Reshaping a nanobody against a Vibrionaceae response regulator

The target is a response regulator from Vibrionaceae, possibly just one domain of it: MRRQQRINSDIYQSISRTDVTQFTVVEVRNSILEISDMYGNKNTARLFVARQIQVLENAGFIKSELIGHKKHYSKTEKFVLSNFKLIQKKKRTKTTPSSKDKQQKPISIDLENEKTGIEAELAITLAEVDEYKILMMRSRELKKLLKPSYSVTTQKAAVLMAKLNVWSNAIELIKHSRSAAC

The starting nanobody, numbered sequentially rather than by an antibody scheme: EVQLVESGGGLVRAGGSLRLSCAASLRYISFFVDAMGWFRQDPGKEREFVAAIRWIGGSTSYPDSVKGRFTISKDNARNAVYLQMNNLKPEDTAVYYCAVSFFGIDDPDDYFYWGQGTQVTVSS

Backbone model:
Amino acid sequence: MRRQQRINSDIYQSISRTDVTQFTVVEVRNSILEISDMYGNKNTARLFVARQIQVLENAGFIKSELIGHKKHYSKTEKFVLSNFKLIQKKKRTKTTPSSKDKQQKPISIDLENEKTGIEAELAITLAEVDEYKILMMRSRELKKLLKPSYSVTTQKAAVLMAKLNVWSNAIELIKHSRSAAC
Amino acid sequence: EVQLVESGGGLVRAGGSLRLSCAASLRYISFFVDAMGWFRQDPGKEREFVAAIRWIGGSTSYPDSVKGRFTISKDNARNAVYLQMNNLKPEDTAVYYCAVSFFGIDDPDDYFYWGQGTQVTVSS
């Protein structure tokens, strides 16, 4: 079972050049937002990039180090020697087909709206995590008092990330099934 | 939900070696993880810091009591950490716990998830 490792094509193009020795999540996010509007706003795109980078790091294709207070990533020998399968995030075409055939509300529009809500809630939750951490670092008393809240908030963020992944996959599958129709 | 599964404990003679393993079910929680570490505890005593490794960058930290004898390592792909314990002494006898931290390294209060522990016994 020797499946080729999959990688988002825009992220690959951002980091694969030989002159790119180190990169951050924000740099990759800015690069893909410059060439595509499919990744949403800055916060949504950052989350997408962070997930993709985490997958690559977990698989040993990149490694990180903390320089100052920012994570920097670099490619490993495994990355250089690997042949990736490039996966392009599909974009909506300018000539849009009608989605309103059978007095059912279009499921794809509902999923897009729900995804936007999940993204907004996640952004707020991530900001709450950051604020709890700031308070907990101020004193040992606050750390002990807020530790359960910090834990609950990080778990909430993890659930939202999982939801976002499922909604995104469902949307992609719907778009794929439509483009495959004759 | 995060679960930590330790293995590799047991009985060993003084001067011997053991290798502990800890596998974690992190999923999306890994986004927040700063470090994974090992602590140990004798009955009736406080947990003692043994080793930690930053999840990003891989820098390690050890107290003087184990420095040079113990080595922590990680495998990000498997969400696992390992503790190689060499030149074991009877005073290393304890229950060893694997743990996950969202910030901080050597304070047990910085660790949010803990394994059930594995017994290490070093006979003289």
């Amino acid at each position: 079972m020797r499946r080729q490792q999959r990688i988002n094509s825009d992220i690959y193009q951002s980091i694969s050049r030989t002159d790119v020795t180190q990169f951050t999540v924000v740099e990759v996010r800015n690069s893909i937002l410059e060439i595509s509007d499919m990744y949403g706003n800055k916060n949504t795109a950052r989350l997408f990039v962070a997930r993709q980078i985490q997958v690559l790091e977990n698989a040993g294709f990149i490694k990180s180090e903390l320089i100052g207070h920012k994570k920097h990533y670099s490619k490993t020998e495994k990355f250089v020697l690997s042949n990736f399968k490039l996966i392009q995030k599909k974009k909506r075409t300018k000539t849009t087909p009608s989605s309103k055939d059978k007095q059912q509300k279009p499921i794809s529009i509902d999923l897009e709206n729900e995804k936007t809500g999940i993204e907004a809630e996640l952004a707020i939750t991530l900001a709450e995590v950051d604020e709890y951490k700031i308070l907990m670092m101020r004193s040992r008393e606050l750390k002990k008092l807020l530790k359960p809240s910090y834990s609950v908030t990080t778990q909430k963020a993890a659930v939202l990330m999982a939801k976002l992944n499922v909604w995104s996959n469902a949307i992609e599958l719907i778009k794929h099934s439509r483009s495959a129709a004759c | 939900e995060v679960q930590l599964v330790e293995s590799g404990g047991g009985l060993v003679r003084a001067g011997g070696s053991l290798r502990l393993s800890c596998a974690a079910s992190l999923r999306y929680i890994s986004f927040f993880v700063d470090a994974m570490g090992w602590f140990r505890q004798d009955p009736g005593k406080e947990r003692e810091f043994v080793a930690a490794i930053r999840w990003i960058g891989g820098s390690t930290s050890y107290p003087d009591s184990v420095k040079g004898r113990f080595t922590i390592s990680k495998d990000n792909a498997r969400n696992a950490v390992y503790l190689q314990m060499n030149n074991l002494k009877p005073e290393d006898t304890a229950v060893y716990y694997c743990a996950v931290s969202f910030f901080g390294i050597d304070d047990p209060d910085d660790y949010f998830y803990w394994g059930q522990g594995t017994q290490v016994t070093v006979s003289s």

Every structure and binding outcome here is a computer prediction, not a measurement.

1. The bottom line on F112→Y is poorer predicted binding. Either ring at this CDR3 position lies against the target's K147, Y150 and S151, so the added hydroxyl finds no new partner. The losses are elsewhere, as the binder's F102 leaves target T154 and its D107 gives up a salt bridge to target R140. The starting design remains the current lead.

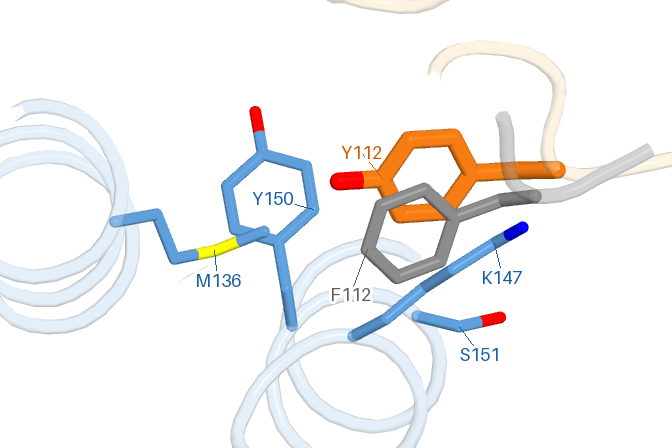
F112→Y beside target K147, Y150 and S151, with the old side chain in gray, the new one in orange and target residues in blue. Throughout, dashed lines are the polar contacts of just the one model drawn; the discussion ignores those that don't recur across predictions.

2. Relative to the current lead, Y28→F seems to disfavor the modelled complex. In CDR1, tyrosine rests on the target's A158, M161 and A162 and hydrogen-bonds to its N165. Phenylalanine keeps only the alanines. Removing the hydroxyl rules out that hydrogen bond and may let the ring drift from the methionine, so Y28 stays.

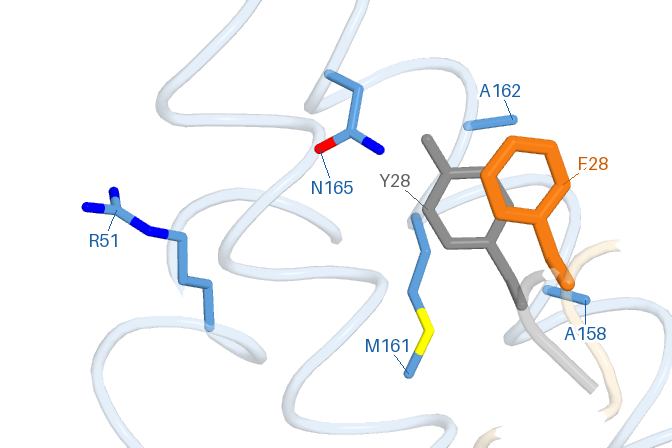
Y28→F with target A158, M161, A162 and N165.

3. Next comes F102→L, and the prediction is enhanced binding. Leucine keeps this CDR3 position's contacts with target Y150 and T154 and adds a backbone hydrogen bond to Y150. Next door, the binder's F103 trades target Y150 for K143. A smaller hydrophobic side chain may let the loop settle more comfortably against the helix. This variant becomes the current lead.

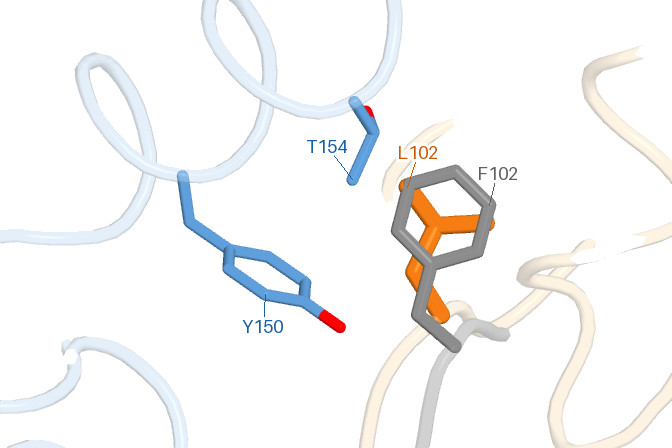
F102→L with target Y150 and T154.

4. With F32→H, the binder is predicted to grip the target far worse. This CDR1 phenylalanine sits in a largely nonpolar patch formed by the target's L126, V129, T154, A157 and M161. With histidine, the model cannot place the binder reliably. A smaller, more polar ring probably makes a poor substitute among those side chains, and F32 is retained.

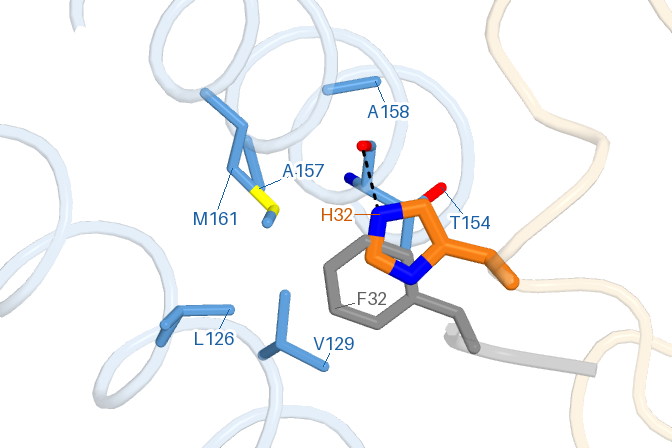
F32→H with target L126, V129, T154, A157 and M161.

5. For L102→F with D109→Y, the bottom line is much poorer predicted binding. Restoring phenylalanine at 102 loses the backbone hydrogen bond to target Y150 and the contact with T154. Tyrosine at 109 leans on target R140, where aspartate made a salt bridge. Undoing the previous gain likely contributes, but the cost of Y109 cannot be separated out. Neither mutation is kept.

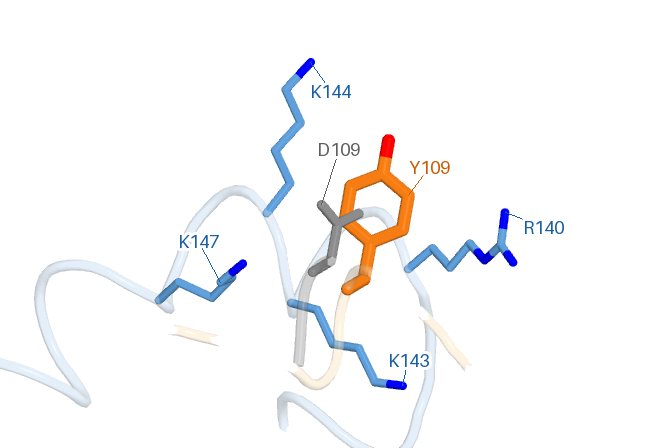
D109→Y with target R140, K143, K144 and K147.

6. Compared with the current lead, D107→S plus Y113→V appears to disfavor binding in the model. The binder's D107 paired with target R140 and K143, and its Y113 hydrogen-bonded to target Q155. Neither shorter replacement stays in touch with the target, and the binder's D109 also lets go of R140. These polar losses could explain the drop, though neither mutation is tested alone. The lead is unchanged.

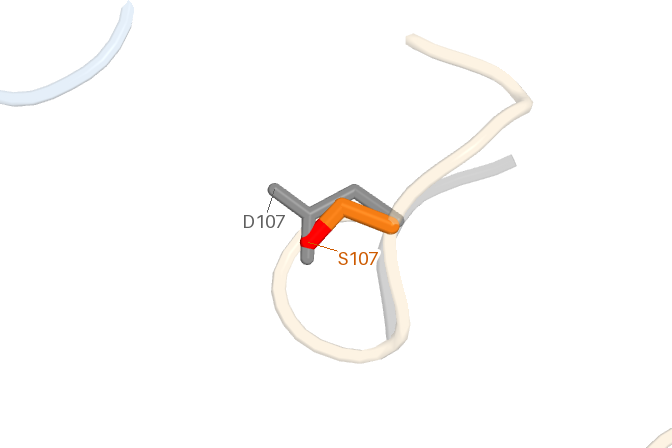
D107→S, with the old binder overlaid on the new pose and no target residue near enough to draw.

7. The predicted call on I105→P with D107→T is enhanced binding. Position 105 in CDR3 has no lasting target contact before or after. Threonine at 107 only grazes target R140, giving up the salt bridges to R140 and K143, and the binder's D109 loses its R140 bridge too. The contacts do not explain the gain. Proline might steady the loop, but that is conjecture. Both mutations join the current lead, which suggests the R140 bridges are dispensable.

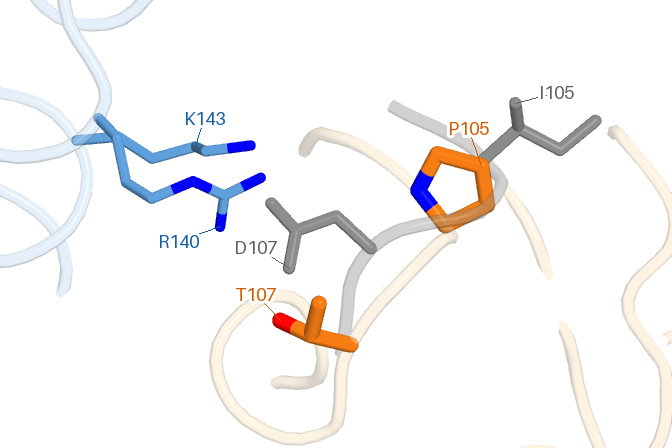
D107→T and I105→P with target R140 and K143.

8. Carrying L102→R and F112→Y, the binder is expected to hold the target far less well. In the lead, L102 touches target T154 and bonds through its backbone to Y150, while F112 lies along target K147, Y150 and S151. The variant has no dependable docking position. A long, positive arginine may be unwelcome near a lysine-rich surface, although the tyrosine could share the blame. Both are dropped.

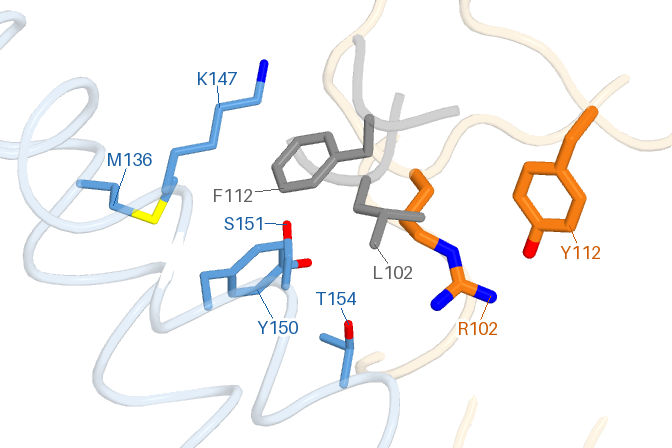
L102→R and F112→Y with target K147, Y150, S151 and T154.

9. Y28→H with I29→Q comes down to much poorer predicted binding. The binder's Y28 covered target A158, M161 and A162, and its I29 met target Q155 and A158. After the swap, the model finds no convincing arrangement for the complex. Alanine and methionine side chains offer little to polar replacements, which may be the trouble, but the two effects cannot be told apart. The lead stands.

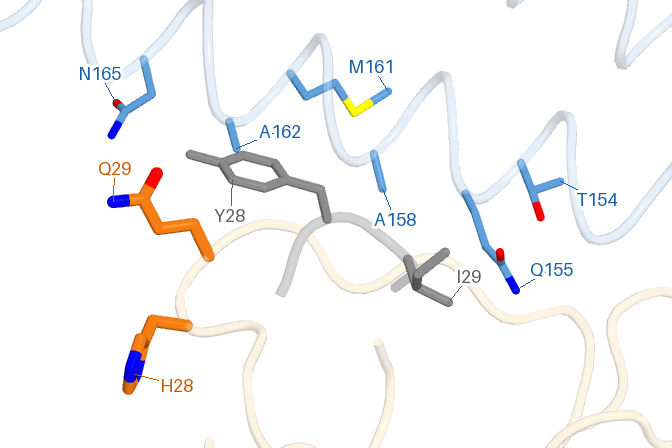
Y28→H and I29→Q overlaid on the earlier design's pose, with target Q155, A158, M161 and A162.

10. Against the current lead, I29→L with F112→Y seems to favor the modelled complex. Leucine keeps target Q155 and A158 and also reaches T154, while tyrosine has the same neighbors as phenylalanine did. CDR3 adjusts as well. The binder's F103 regains target Y150, its G104 backbone and D106 side chain both engage target K143, and its L102 loses the backbone bond to Y150. Since F112→Y alone hurt the starting design, either leucine drives the gain or tyrosine works better in this altered loop. Both enter the current lead.

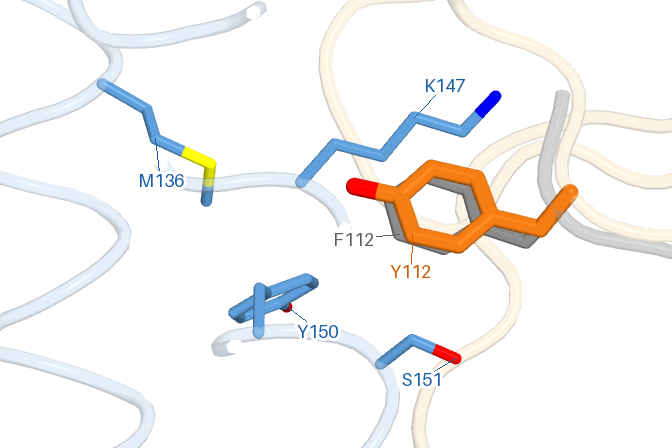
F112→Y with target M136, K147, Y150 and S151.

11. For D110→M, the prediction is reduced binding. Methionine still touches target K143 but cannot make aspartate's salt bridge. The binder's G104 also loses its bond to that lysine, and its L102 slips off target T154. New links from binder Y28 to target N165 and from binder D109 to target K144 do not make up the difference. Negative charge appears useful here, and D110 stays.

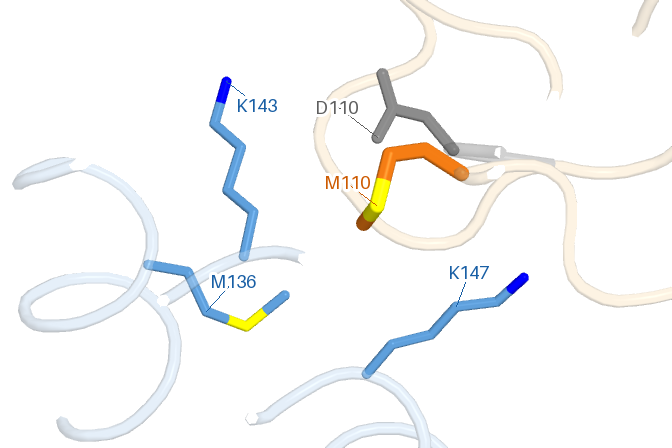
D110→M with target M136, K143 and K147.

12. With F103→L, the binder's predicted grip weakens. The CDR3 phenylalanine spans the target's K133, M136, M137, K143 and Y150. Leucine holds on to K133 and the methionines but misses K143 and Y150. Hydrophobicity alone is apparently not enough, and the site seems to need the ring's breadth. The lead keeps F103.

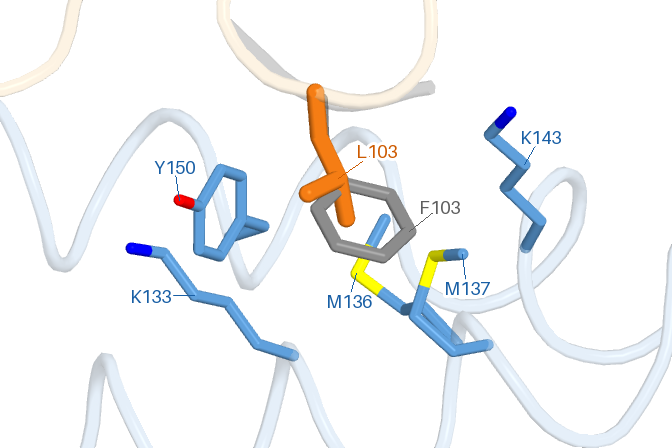
F103→L with target K133, M136, M137, K143 and Y150.

13. The verdict on F31→L with L102→I is poorer predicted binding. Leucine at 31 in CDR1 still meets target M161. Isoleucine at 102 keeps target Y150 and T154 and even restores the backbone hydrogen bond to Y150. The contacts offer no clear explanation, though losing a ring against methionine or branching closer to the backbone could subtly spoil the fit. Neither mutation carries forward.

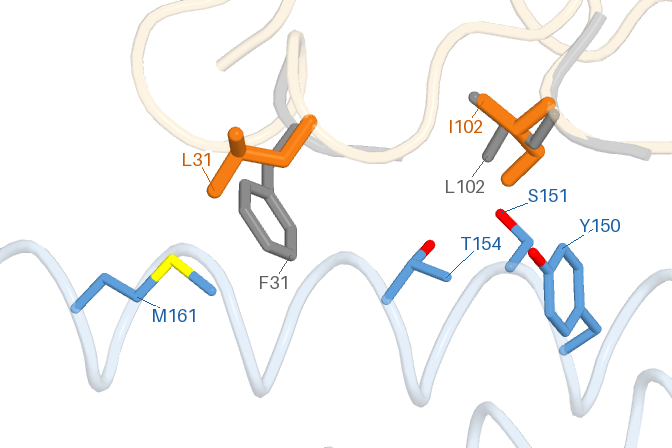
L102→I and F31→L with target Y150, S151, T154 and M161.

14. Relative to the current lead, L29→D with F32→Q is predicted to strongly disfavor the complex. The binder's L29 lay against target T154, Q155 and A158, beside F32 in its nonpolar patch. With both replaced, the binder's placement becomes uncertain. Burying a charge and an amide there would probably be costly, which fits the earlier polar substitutions at these positions. Both are discarded.

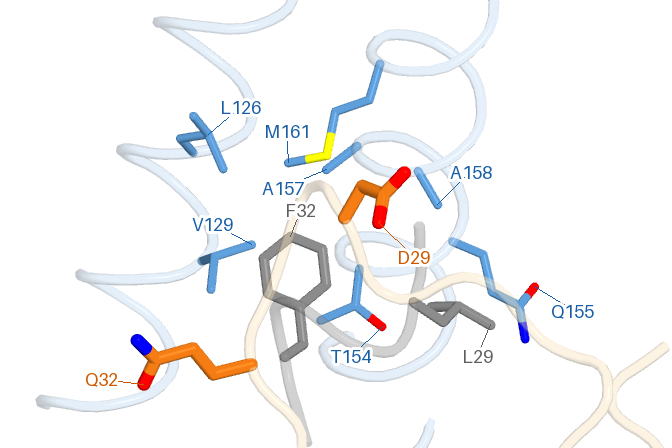
F32→Q and L29→D overlaid on the earlier design's pose, with target L126, V129, T154, Q155, A158 and M161.

15. On to Y112→D, where the predicted call is reduced binding. Aspartate makes a salt bridge to target K147 but abandons the ring's contacts with Y150 and S151. Backbone bonds to K147 shift from the binder's D109 and Y111 to its F103 and D110, while its L102 regains the bond to target Y150 and loses T154. The new charge pair seems a poor trade for aromatic coverage, so Y112 remains.

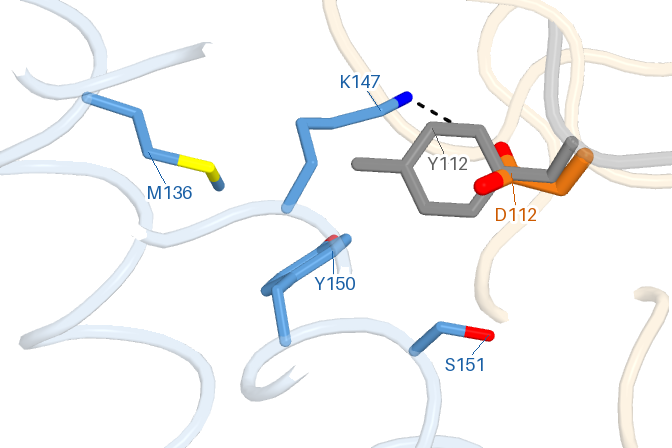
Y112→D with target K147, Y150 and S151.

16. With F103→I and Y112→F, the binder is expected to grip the target less well. Isoleucine, like leucine before it, reaches target K133, M136 and M137 but not K143 or Y150. Phenylalanine at 112 keeps tyrosine's neighbors. The binder's G104 and D106 both release target K143, although its L102 recovers the backbone bond to Y150. The pattern at 103 echoes variant 12, but the share due to F112 is unknown. The lead holds.

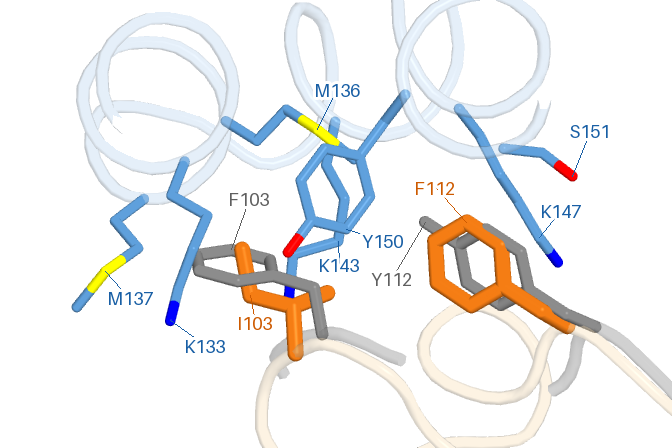
F103→I and Y112→F with target K133, M136, M137, K143, K147, Y150 and S151.

The best design overall is variant 10, carrying I29→L, F102→L, I105→P, D107→T and F112→Y. It is predicted to bind far better than the starting nanobody, with a confidently modelled interface.

Its sequence is: EVQLVESGGGLVRAGGSLRLSCAASLRYLSFFVDAMGWFRQDPGKEREFVAAIRWIGGSTSYPDSVKGRFTISKDNARNAVYLQMNNLKPEDTAVYYCAVSLFGPDTPDDYYYWGQGTQVTVSS

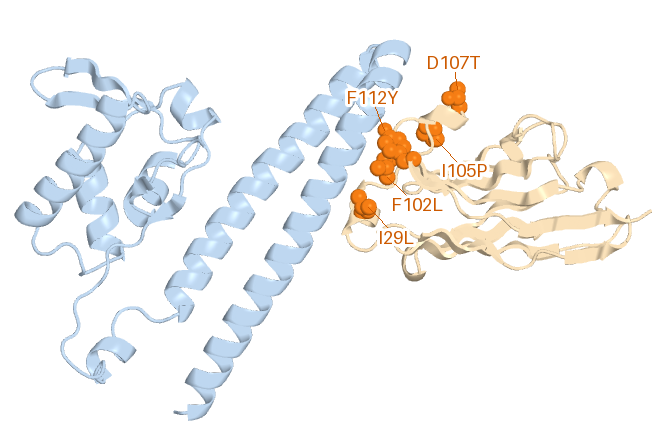
The final complex, with the target in pale blue, the binder in pale orange and side chains that differ from the start as orange spheres.

On this helical target surface, the predictions favor a hydrophobic CDR1. The binder's F32 fills the patch around target L126, V129, A157 and M161, with F31 also on M161, Y28 over A158 and A162, and L29 reaching T154 and Q155. Every variant that put histidine, glutamine or aspartate at 28, 29 or 32 fares far worse in the model, and even Y28→F is predicted to cost binding.

In CDR3, the predictions favor leucine at 102 against target Y150 and T154, a full phenylalanine ring at 103 stretching from target K133 to Y150, and an aromatic at 112 along target K147, Y150 and S151. Whether tyrosine beats phenylalanine at 112 is unresolved. Target K143 suits acidic partners, supplied by the binder's D110 and D106, while target K147 bonds to the loop's backbone and target Q155 to the binder's Y113. P105 and T107 are favored as a pair despite making little contact.

The predictions argue against polar side chains in the CDR1 patch, aliphatic ones at 103 and removing the charge at 110. They also caution against chasing polar bonds for their own sake, since the best design does without the salt bridges to target R140, and a new one to K147 does not compensate for a lost ring.